User: What is the target, and where does the binder sit?

Expert: The target is MobC, a plasmid mobilization relaxosome protein from Megamonas, or possibly one domain of it. The site comprises a short strand and the helices that follow it. Every structure and binding effect discussed here is predicted by computer, not measured.

User: Here are the sequences.

Target: MKKKSPRLQLNIRLTPEQNELIKQKLEQTQISKTQLIIDSINNNPIYIIPNLEQTISQIKYLGNKVNELSNKIETKDENTEKLLQEIQQGCDEFWQLLKSLKQEKQKQV

Starting design, an 89-residue minibinder: NNDYFVLSKEQMEEIIDFIEKVADKSEKLLSSSAKSLLGEEFFEEMLKLLAVGKPLAEIIPDKKRKKRLLEKIEKVYEEFKEFKEEFEQ

Modelled complex:
């Protein structure tokens, strides 16, 4: 099945720091360079997050606002209370995720 | 300015799950008797949250899941538009 397939060459330029990171990962995993690249692409695709700074600020503000408005409402409906709590928790978790992405990007440049 | 990120599968799911959660809960709240207690201001903020989430839905690789989410977001917008018209009466 996989025999006789043509092989292509990929040429890239790396900083010394980038090359050392690749070497360390290859030593730790004992896989080929090709497998490292393909697995990385398959497990960590590159995504676009539009205007990350504005998104972080908006999620924080909106999460705080939803919490403020929810606290002013005293409902005895457990379903409504649960929905509001889930939205508030989601906003906080998402805000934490976005902040961690910003920190990771600043290190990867 | 768009930023490029390497996301794990778990991080991607967290982004998608957040948007789906907000859309689903907003729809349920607008369909409940609680919408009058929450009021117009609350739902305006929820729609702003969905507006932030809508461009992020573009990262959803499953086209069926993406279509379902975008349709739910549109339904929430339409339900809020009807609710807002009730206030203006």
């Amino acid at each position: 099945m996989k025999k006789k397939s043509p092989r292509l060459q990929l040429n890239i330029r790396l900083t010394p720091e980038q090359n050392e990171l690749i070497k360390q990962k290859l030593e730790q995993t004992q896989i080929s360079k090709t497998q490292l690249i393909i697995d990385s692409i398959n497990n960590n695709p590159i995504y676009i997050i539009p205007n990350l700074e504005q998104t972080i600020s908006q999620i924080k503000y909106l999460g705080n606002k939803v919490n403020e408005l929810s606290n002013k409402i005293e409902t005895k409906d457990e379903n409504t209370e649960k929905l509001l709590q889930e939205i508030q928790q989601g906003c906080d978790e998402f805000w934490q995720l976005l902040k961690s992405l910003k920190q990771e990007k600043q290190k990867q440049v | 300015n768009n930023d490029y990120f390497v996301l794990s599968k778990e991080q991607m799911e967290e982004i998608i799950d957040f948007i789906e959660k907000v859309a689903d809960k907003s729809e349920k709240l607008l369909s409940s008797s609680a919408k009058s207690l929450l009021g117009e201001e609350f739902f305006e903020e929820m729609l702003k949250l969905l507006a932030v989430g809508k461009p992020l839905a573009e990262i959803i690789p499953d086209k069926k899941r993406k279509k379902r989410l975008l349709e739910k977001i549109e339904k929430v917008y339409e339900e809020f538009k009807e609710f807002k018209e009730e206030f203006e009466q």

The first candidate makes these replacements in the binder: Phe18→Ala, Ser32→His, Leu37→Val and Leu38→Asp. How does it fare?

Expert: It is strongly disfavored by the calculation, so the starting design remains the current lead. Phe18, in the binder's first helix, lies against target Ile59, Gly90, Cys91 and Phe94; alanine reaches only Phe94. Asp38 gives up leucine's contacts with target Ile73 and Leu84. Lost nonpolar contact probably outweighs His32's new hydrogen bond to target Asp77.

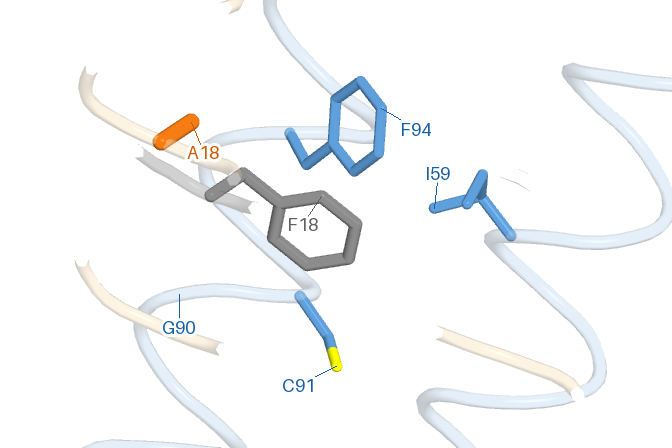
Phe18→Ala beside target Ile59, Gly90, Cys91 and Phe94, with the old side chain gray, the new one orange and target residues blue. In every panel, a dashed line is a polar contact in that particular model; the text goes by what most predictions agree on, which may be fewer bonds.

User: What about Asp3→Glu, Pro61→Lys and Arg65→Val?

Expert: This candidate comes out ahead in the prediction and becomes the current lead, carrying all three forward. Glu3, on the binder's strand, keeps the backbone hydrogen bond to target Ile49 but loses the salt bridge to Lys105. Lys61 reaches target Tyr47, which proline did not, while position 65 stays off the interface. The added contact may help, but no replacement is isolated.

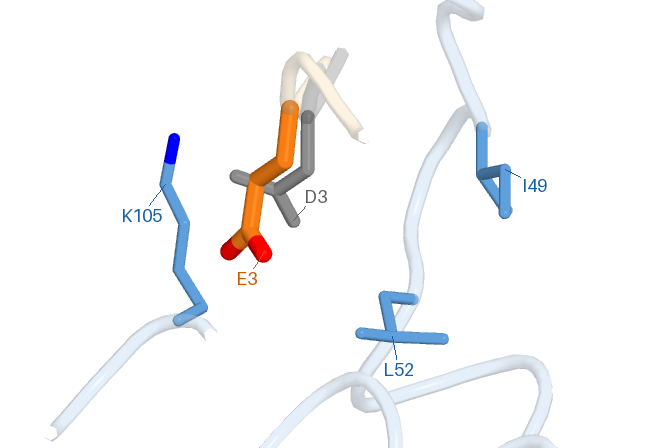
Asp3→Glu with target Ile49, Leu52 and Lys105.

User: And Asn1→Glu, Gln11→His, Leu37→Asn and Leu49→Asn?

Expert: The modelled interface deteriorates sharply. Leu49, in the binder's second helix, touches target Leu62 and Cys91. Asparagine hydrogen-bonds to Leu62's backbone but loses Cys91, and a polar amide probably suits this greasy patch poorly. Asn37 also withdraws from target Ile73, and His11 shifts from target Leu97 to Leu101.

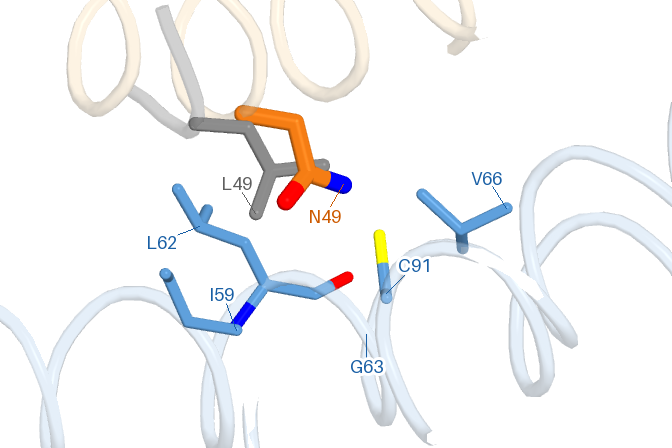
Leu49→Asn near target Leu62, Val66 and Cys91.

User: How do Gln11→Phe, Lys28→Glu and Leu29→Ala do?

Expert: They come out far behind in the prediction. Phe11 simply keeps glutamine's contact with target Leu97. Binder Lys28 and Leu29 both cover target Leu83, whereas their shorter successors only graze it, which suggests a cost to uncovering that leucine.

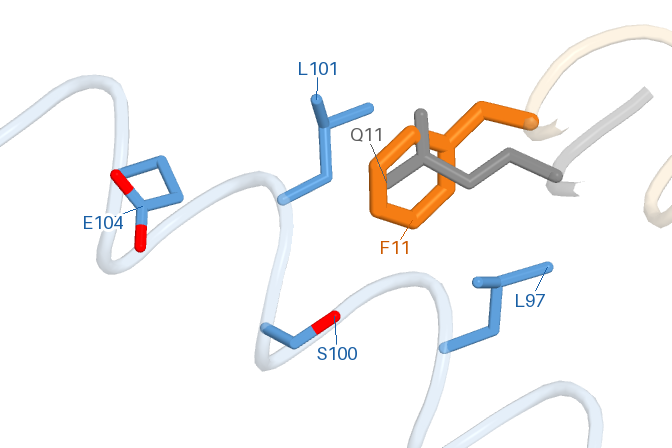
Gln11→Phe near target Leu97, Leu101 and Glu104.

User: Next come Tyr4→Ile, Gln11→Met and Glu41→Ile.

Expert: The calculation heavily disfavors them. Ile4 keeps target Ile46 but loses Ile48 and a backbone hydrogen bond to Lys105. Met11 trades target Leu97 for Leu101. Ile41 has neither glutamate's salt bridge to target Lys65 nor its contact with Leu69. Any of these losses could contribute.

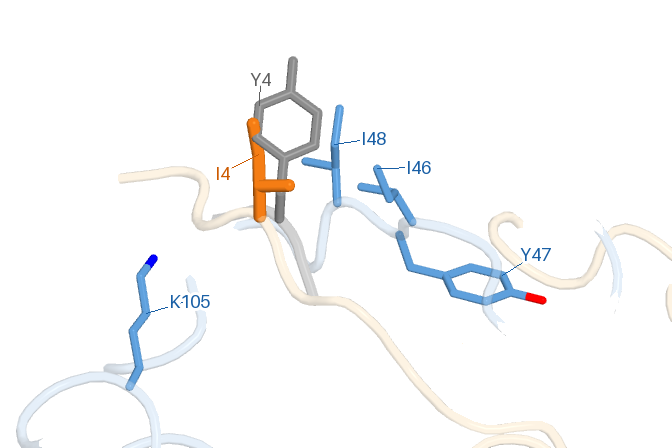
Tyr4→Ile beside target Ile46, Ile48 and Lys105.

User: What happens with Val6→Ala, Gln11→Leu, Lys25→Ile and Lys61→Phe?

Expert: The modelled interface deteriorates. Ala6 loses target Asn44, and Ile25 retains lysine's contacts with target Leu83, Glu86 and Ile87 but cannot form its salt bridge to Glu86. Leu11 and Phe61 both touch more of the target than their predecessors, so extra nonpolar contact is apparently not enough.

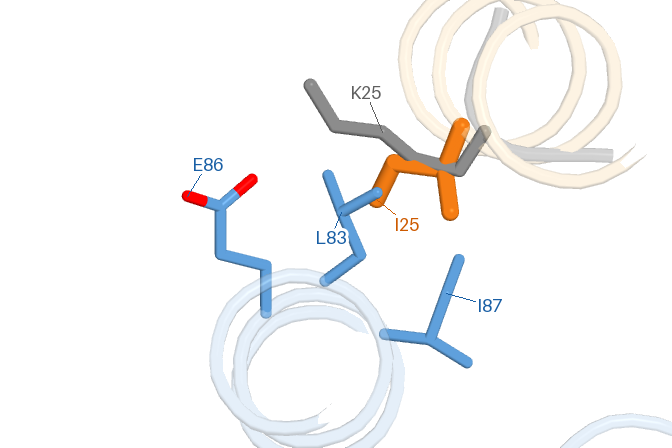
Lys25→Ile facing target Leu83, Glu86 and Ile87.

User: And Leu29→Phe, Leu37→Ile and Phe42→Leu?

Expert: That candidate falls well behind in the prediction. Phe29 gains no partner beyond target Leu83, which binder Lys28 now leaves. Ile37 only brushes target Ile73, and Leu42 keeps target Leu69 and Leu84 but loses Val66. The fit seems looser, with no single cause identifiable.

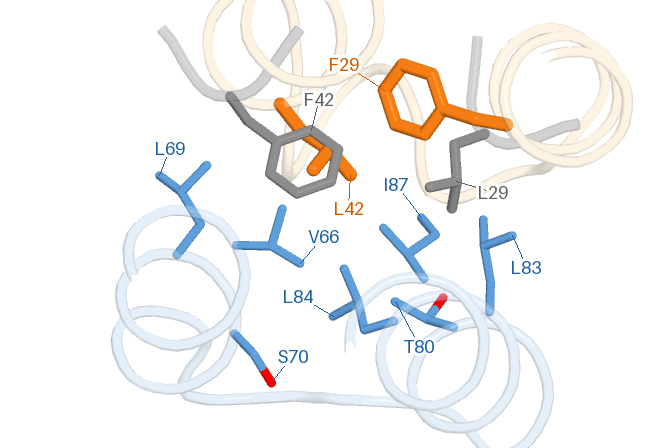
Phe42→Leu and Leu29→Phe among target Val66, Leu69, Leu83 and Leu84.

User: What of Tyr4→Ser, Val6→Asn, Ala34→Lys and Phe42→Leu?

Expert: The modelled interface improves, and all four enter the current lead. Ser4 gives up tyrosine's contacts with target Ile46 and Ile48 but adds a side-chain hydrogen bond to Lys105. Asn6 hydrogen-bonds to the backbone of target Asn44, which valine merely touched. Lys34 leaves target Thr80 and skims Asp77, while binder Leu29 gains Thr80 and Leu84.

This time Leu42 retains target Val66, Leu69 and Leu84, so its effect appears to depend on the accompanying replacements. The new hydrogen bonds may help, though the credit belongs to the set.

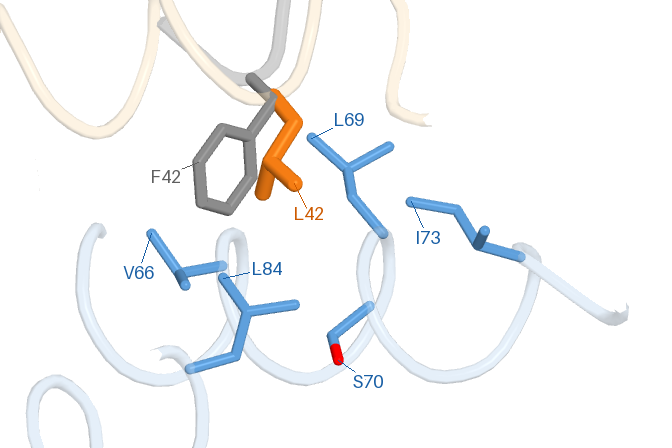
Phe42→Leu beside target Val66, Leu69 and Leu84.

User: How about Lys25→Ser, Ser36→Asn and Glu41→Tyr?

Expert: The calculation disfavors these by a wide margin. Little Ser25 keeps only target Ile87, losing Leu83 and Glu86 along with the salt bridge. Position 36 stays clear of the target, and Tyr41 keeps target Leu69 while adding a hydrogen bond to Lys72. Reduced coverage at position 25 is one plausible cause.

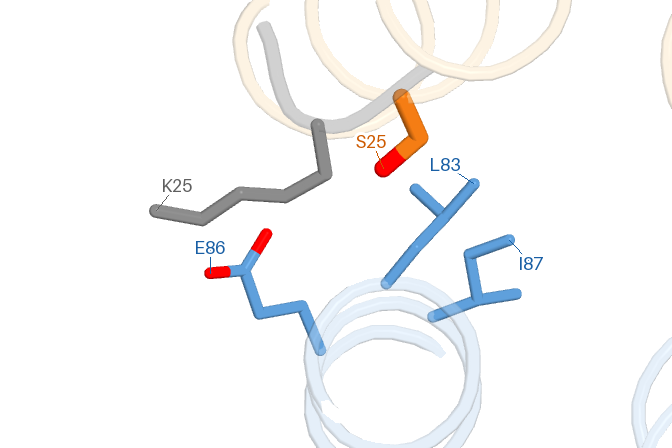
Lys25→Ser with target Leu83, Glu86 and Ile87.

User: Then Phe18→Met, Lys25→Met, Glu45→Leu and Leu49→Met?

Expert: They come out behind in the prediction. Met18 touches target Glu93 and Phe94 but loses Ile59, Gly90 and Cys91. Met25 keeps only target Ile87, Met49 exchanges target Cys91 for Ile87, and Leu45 moves from target Lys65 to Leu62 and Val66. Flexible methionines seem not to reproduce the original fit.

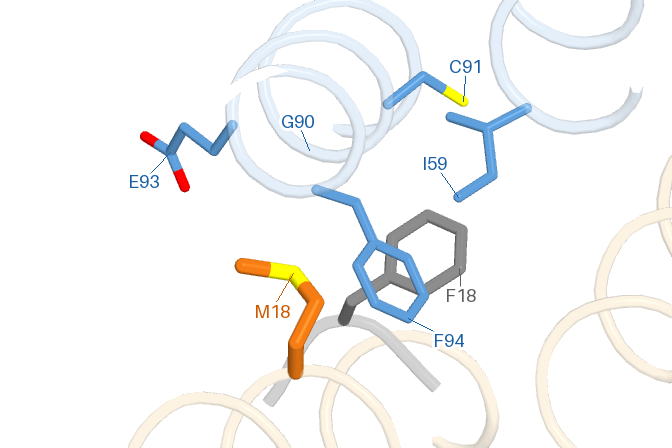
Phe18→Met near target Ile59, Gly90, Cys91, Glu93 and Phe94.

User: What do Met12→His, Leu37→Ile and Val52→Thr give?

Expert: A candidate disfavored by the calculation. His12 stays against target Tyr47 and adds a hydrogen bond, and Ile37 meets target Lys76. However, Thr52 keeps only target Ile59, losing Gln58, and binder Leu38 leaves target Ile73 and Thr80. Threonine resembles valine in shape, but its hydroxyl may be unwelcome beside an isoleucine.

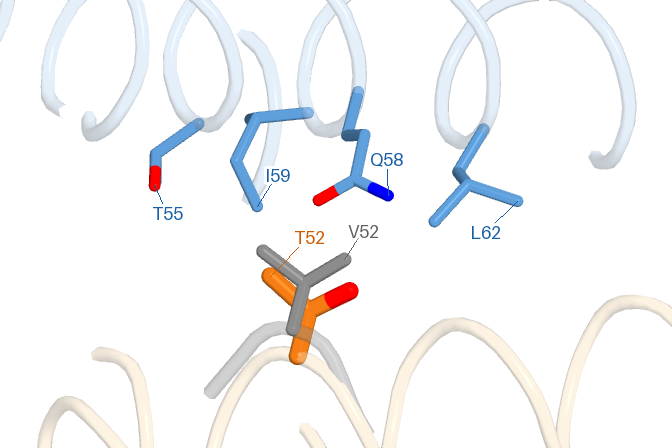
Val52→Thr beside target Thr55, Gln58 and Ile59.

User: And Asn6→Ile, Phe18→Leu and Glu41→Gly?

Expert: The modelled interface deteriorates greatly. Ile6 cannot make the side-chain hydrogen bond to target Asn44. Gly41 loses target Leu69 and may weaken the binder's helix. Leu18, like alanine and methionine, misses target Ile59, Gly90 and Cys91, suggesting that this spot suits a broad, flat ring.

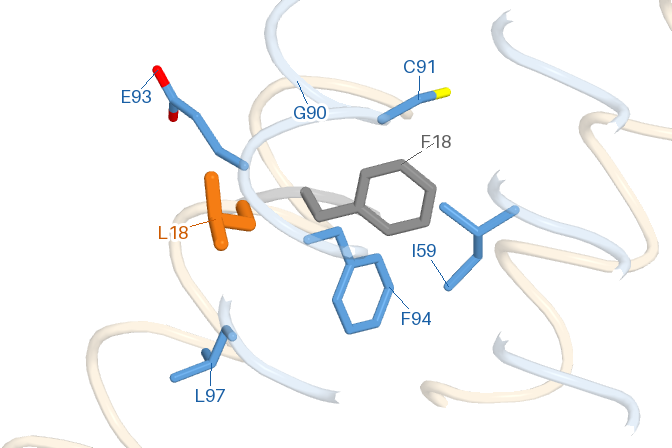
Phe18→Leu with target Ile59, Gly90, Cys91 and Phe94.

User: Consider Leu7→Ala, Glu14→Asp, Leu42→Gln and Glu45→Arg.

Expert: They land far behind in the prediction, and the binder cannot be placed reliably, so its new contacts are unknown. In the current lead, Leu7 touches target Tyr47 and Leu101, and Leu42 meets target Val66, Leu69 and Leu84. Shrinking one and making the other polar could weaken both patches. Arg45 would also put positive charge near target Lys65.

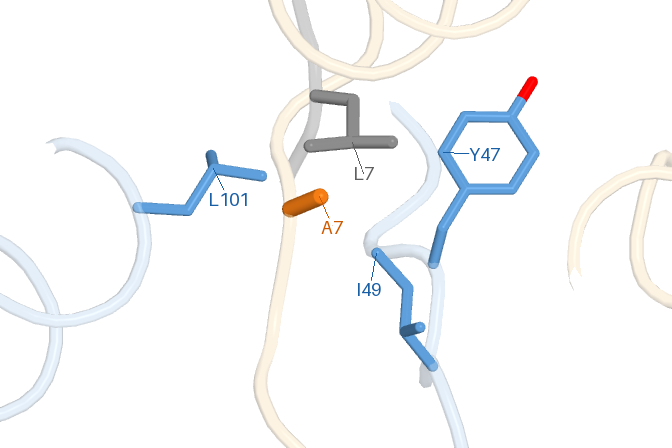
Leu7→Ala near target Tyr47, Ile49 and Leu101.

User: What about Phe5→Gln, Met12→Pro, Val52→Ile and Ile59→Leu?

Expert: These are strongly disfavored by the calculation, with no trustworthy arrangement of the complex. Binder Phe5 normally nestles among target Ile49, Leu52, Leu101 and Lys105, a largely nonpolar setting that glutamine would probably fill poorly. Proline could distort the first helix where Met12 meets target Tyr47. The two conservative replacements cannot be judged separately.

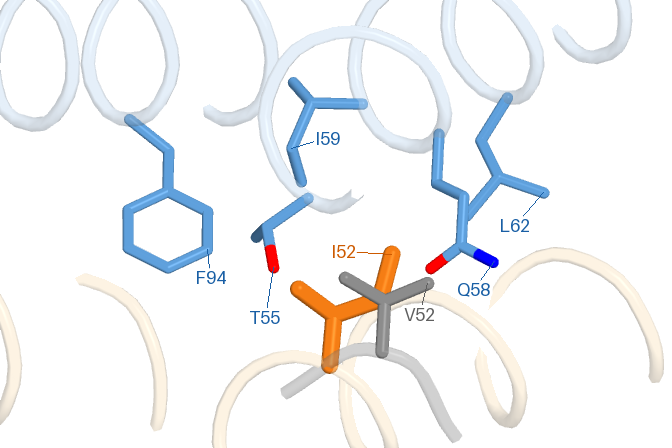
Val52→Ile near target Thr55, Gln58 and Ile59.

User: How do Asn6→Gly, Leu29→Tyr and Lys34→Glu fare?

Expert: The modelled interface deteriorates severely, and the binder's position is uncertain. Glycine removes the side chain that bonds to target Asn44. Tyrosine may be too bulky where Leu29 fits against target Thr80, Leu83 and Leu84, and Glu34 could repel target Asp77, though these are only inferences.

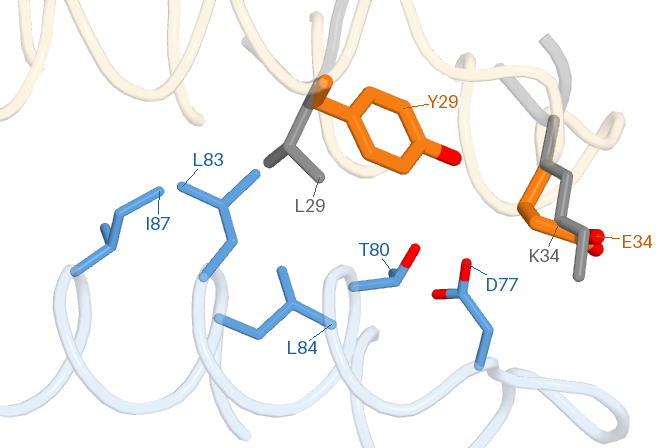
Leu29→Tyr and Lys34→Glu near target Asp77, Thr80, Leu83 and Leu84.

User: Next are Asn2→Ser, Leu7→Asp, Glu45→Pro and Met46→Trp.

Expert: This candidate comes out far behind, and the prediction settles on no dependable binding geometry. Asp7 would bring charge to leucine's place beside target Tyr47 and Leu101. Pro45 could disrupt the binder's second helix, while tryptophan might crowd the spot where Met46 meets target Ile87.

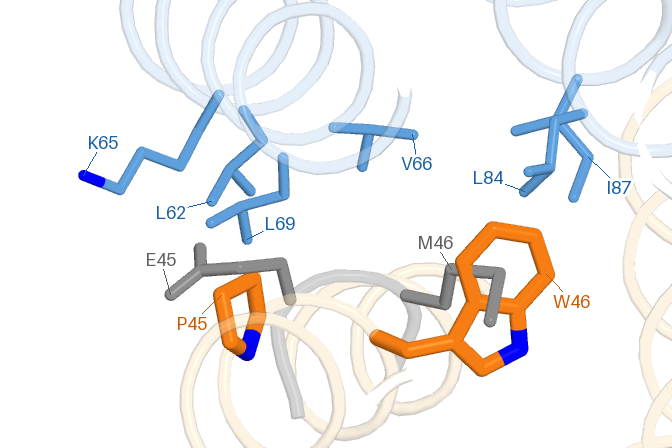
Glu45→Pro and Met46→Trp, with the variant overlaid on the earlier design's pose, near target Lys65, Val66 and Ile87.

User: And Gln11→Thr, Lys34→Leu, Leu38→Ile and Glu45→Pro?

Expert: The calculation strongly disfavors them, again without a credible placement. Glu45 ordinarily rests against target Lys65, and proline, lacking a backbone NH, is a reasonable suspect within a helix. Ile38 might also disturb leucine's fit against target Ile73 and Thr80.

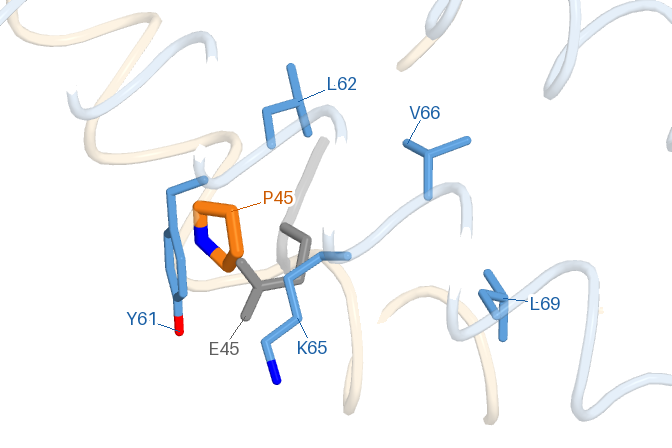
Glu45→Pro near target Leu62, Lys65 and Val66.

User: What happens with Gln11→Glu, Val22→Ile and Lys25→Thr?

Expert: The prediction is about level, and the current lead stays. Glu11 keeps target Leu97 but sits near the like-charged Glu104. Ile22 makes firmer contact with target Ile87 than valine does. Thr25 retains target Leu83 and Ile87 without the salt bridge to Glu86, so that bridge appears dispensable here, perhaps offset by Ile22.

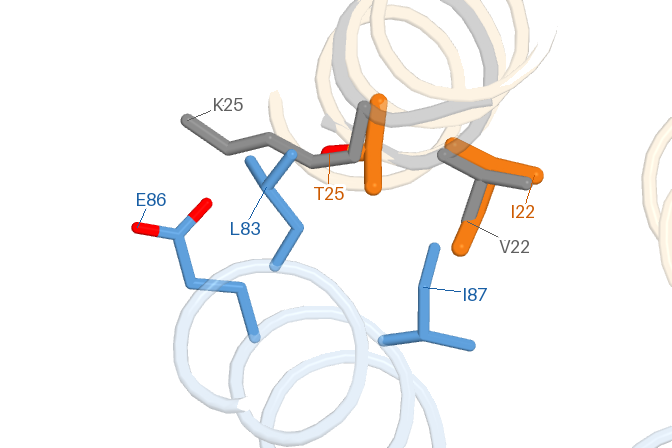
Lys25→Thr and Val22→Ile beside target Leu83, Glu86 and Ile87.

User: And Lys25→Leu, Lys34→Ala, Val52→Leu and Lys61→Glu?

Expert: The modelled interface deteriorates markedly. Leu52 leaves target Ile59 for the polar Asn51, Gln54 and Thr55, keeping Gln58. Leu25 loses target Leu83 and the salt bridge, and Glu61 loses both target Tyr47 and a hydrogen bond to Ile46's backbone. Ala34's contact with target Thr80 apparently cannot compensate.

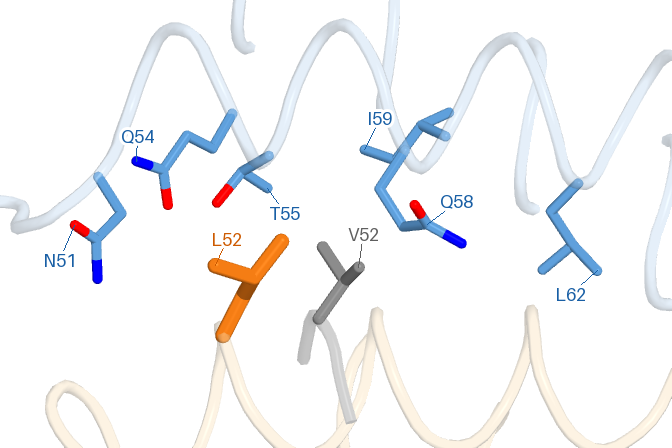
Val52→Leu among target Asn51, Gln54, Thr55, Gln58 and Ile59.

User: Which design is best overall?

Expert: The one carrying Asp3→Glu, Tyr4→Ser, Val6→Asn, Ala34→Lys, Phe42→Leu, Pro61→Lys and Arg65→Val. It comes out far ahead of the start in the prediction, with a confidently modelled interface.

Its sequence is: NNESFNLSKEQMEEIIDFIEKVADKSEKLLSSSKKSLLGEELFEEMLKLLAVGKPLAEIIKDKKVKKRLLEKIEKVYEEFKEFKEEFEQ

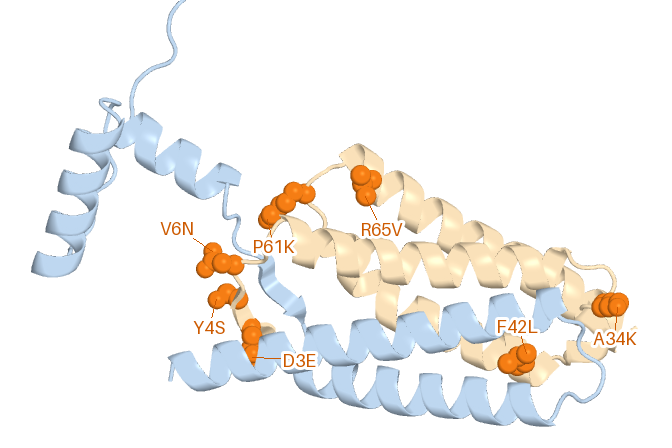
The final complex, with the target pale blue, the binder pale orange and side chains that differ from the start as orange spheres.

User: So what does this target want from a binder?

Expert: The predictions favor a binder strand whose backbone pairs with target Tyr47 and Ile49, with nonpolar Phe5 and Leu7 reaching target Leu101. Around that strand, they accommodate hydrogen-bonding side chains: binder Ser4 to target Lys105, Asn6 to target Asn44 and Lys61 to target Ile46.

Along the helices, they favor an aromatic ring at binder position 18, against target Ile59, Gly90, Cys91 and Phe94, and a compact valine at 52, against target Ile59. Binder leucines suit position 29 by target Leu83, 38 by Ile73, 42 by Val66 and Leu69, and 49 by Leu62 and Cys91. Binder position 25 does best covering target Leu83 and Ile87, with or without a salt bridge.

Since replacements always come in groups, these preferences remain inferences. The predictions argue against shrinking the nonpolar anchors, making them polar or charged, putting proline inside the helices, and adding bulk merely to touch more of the target.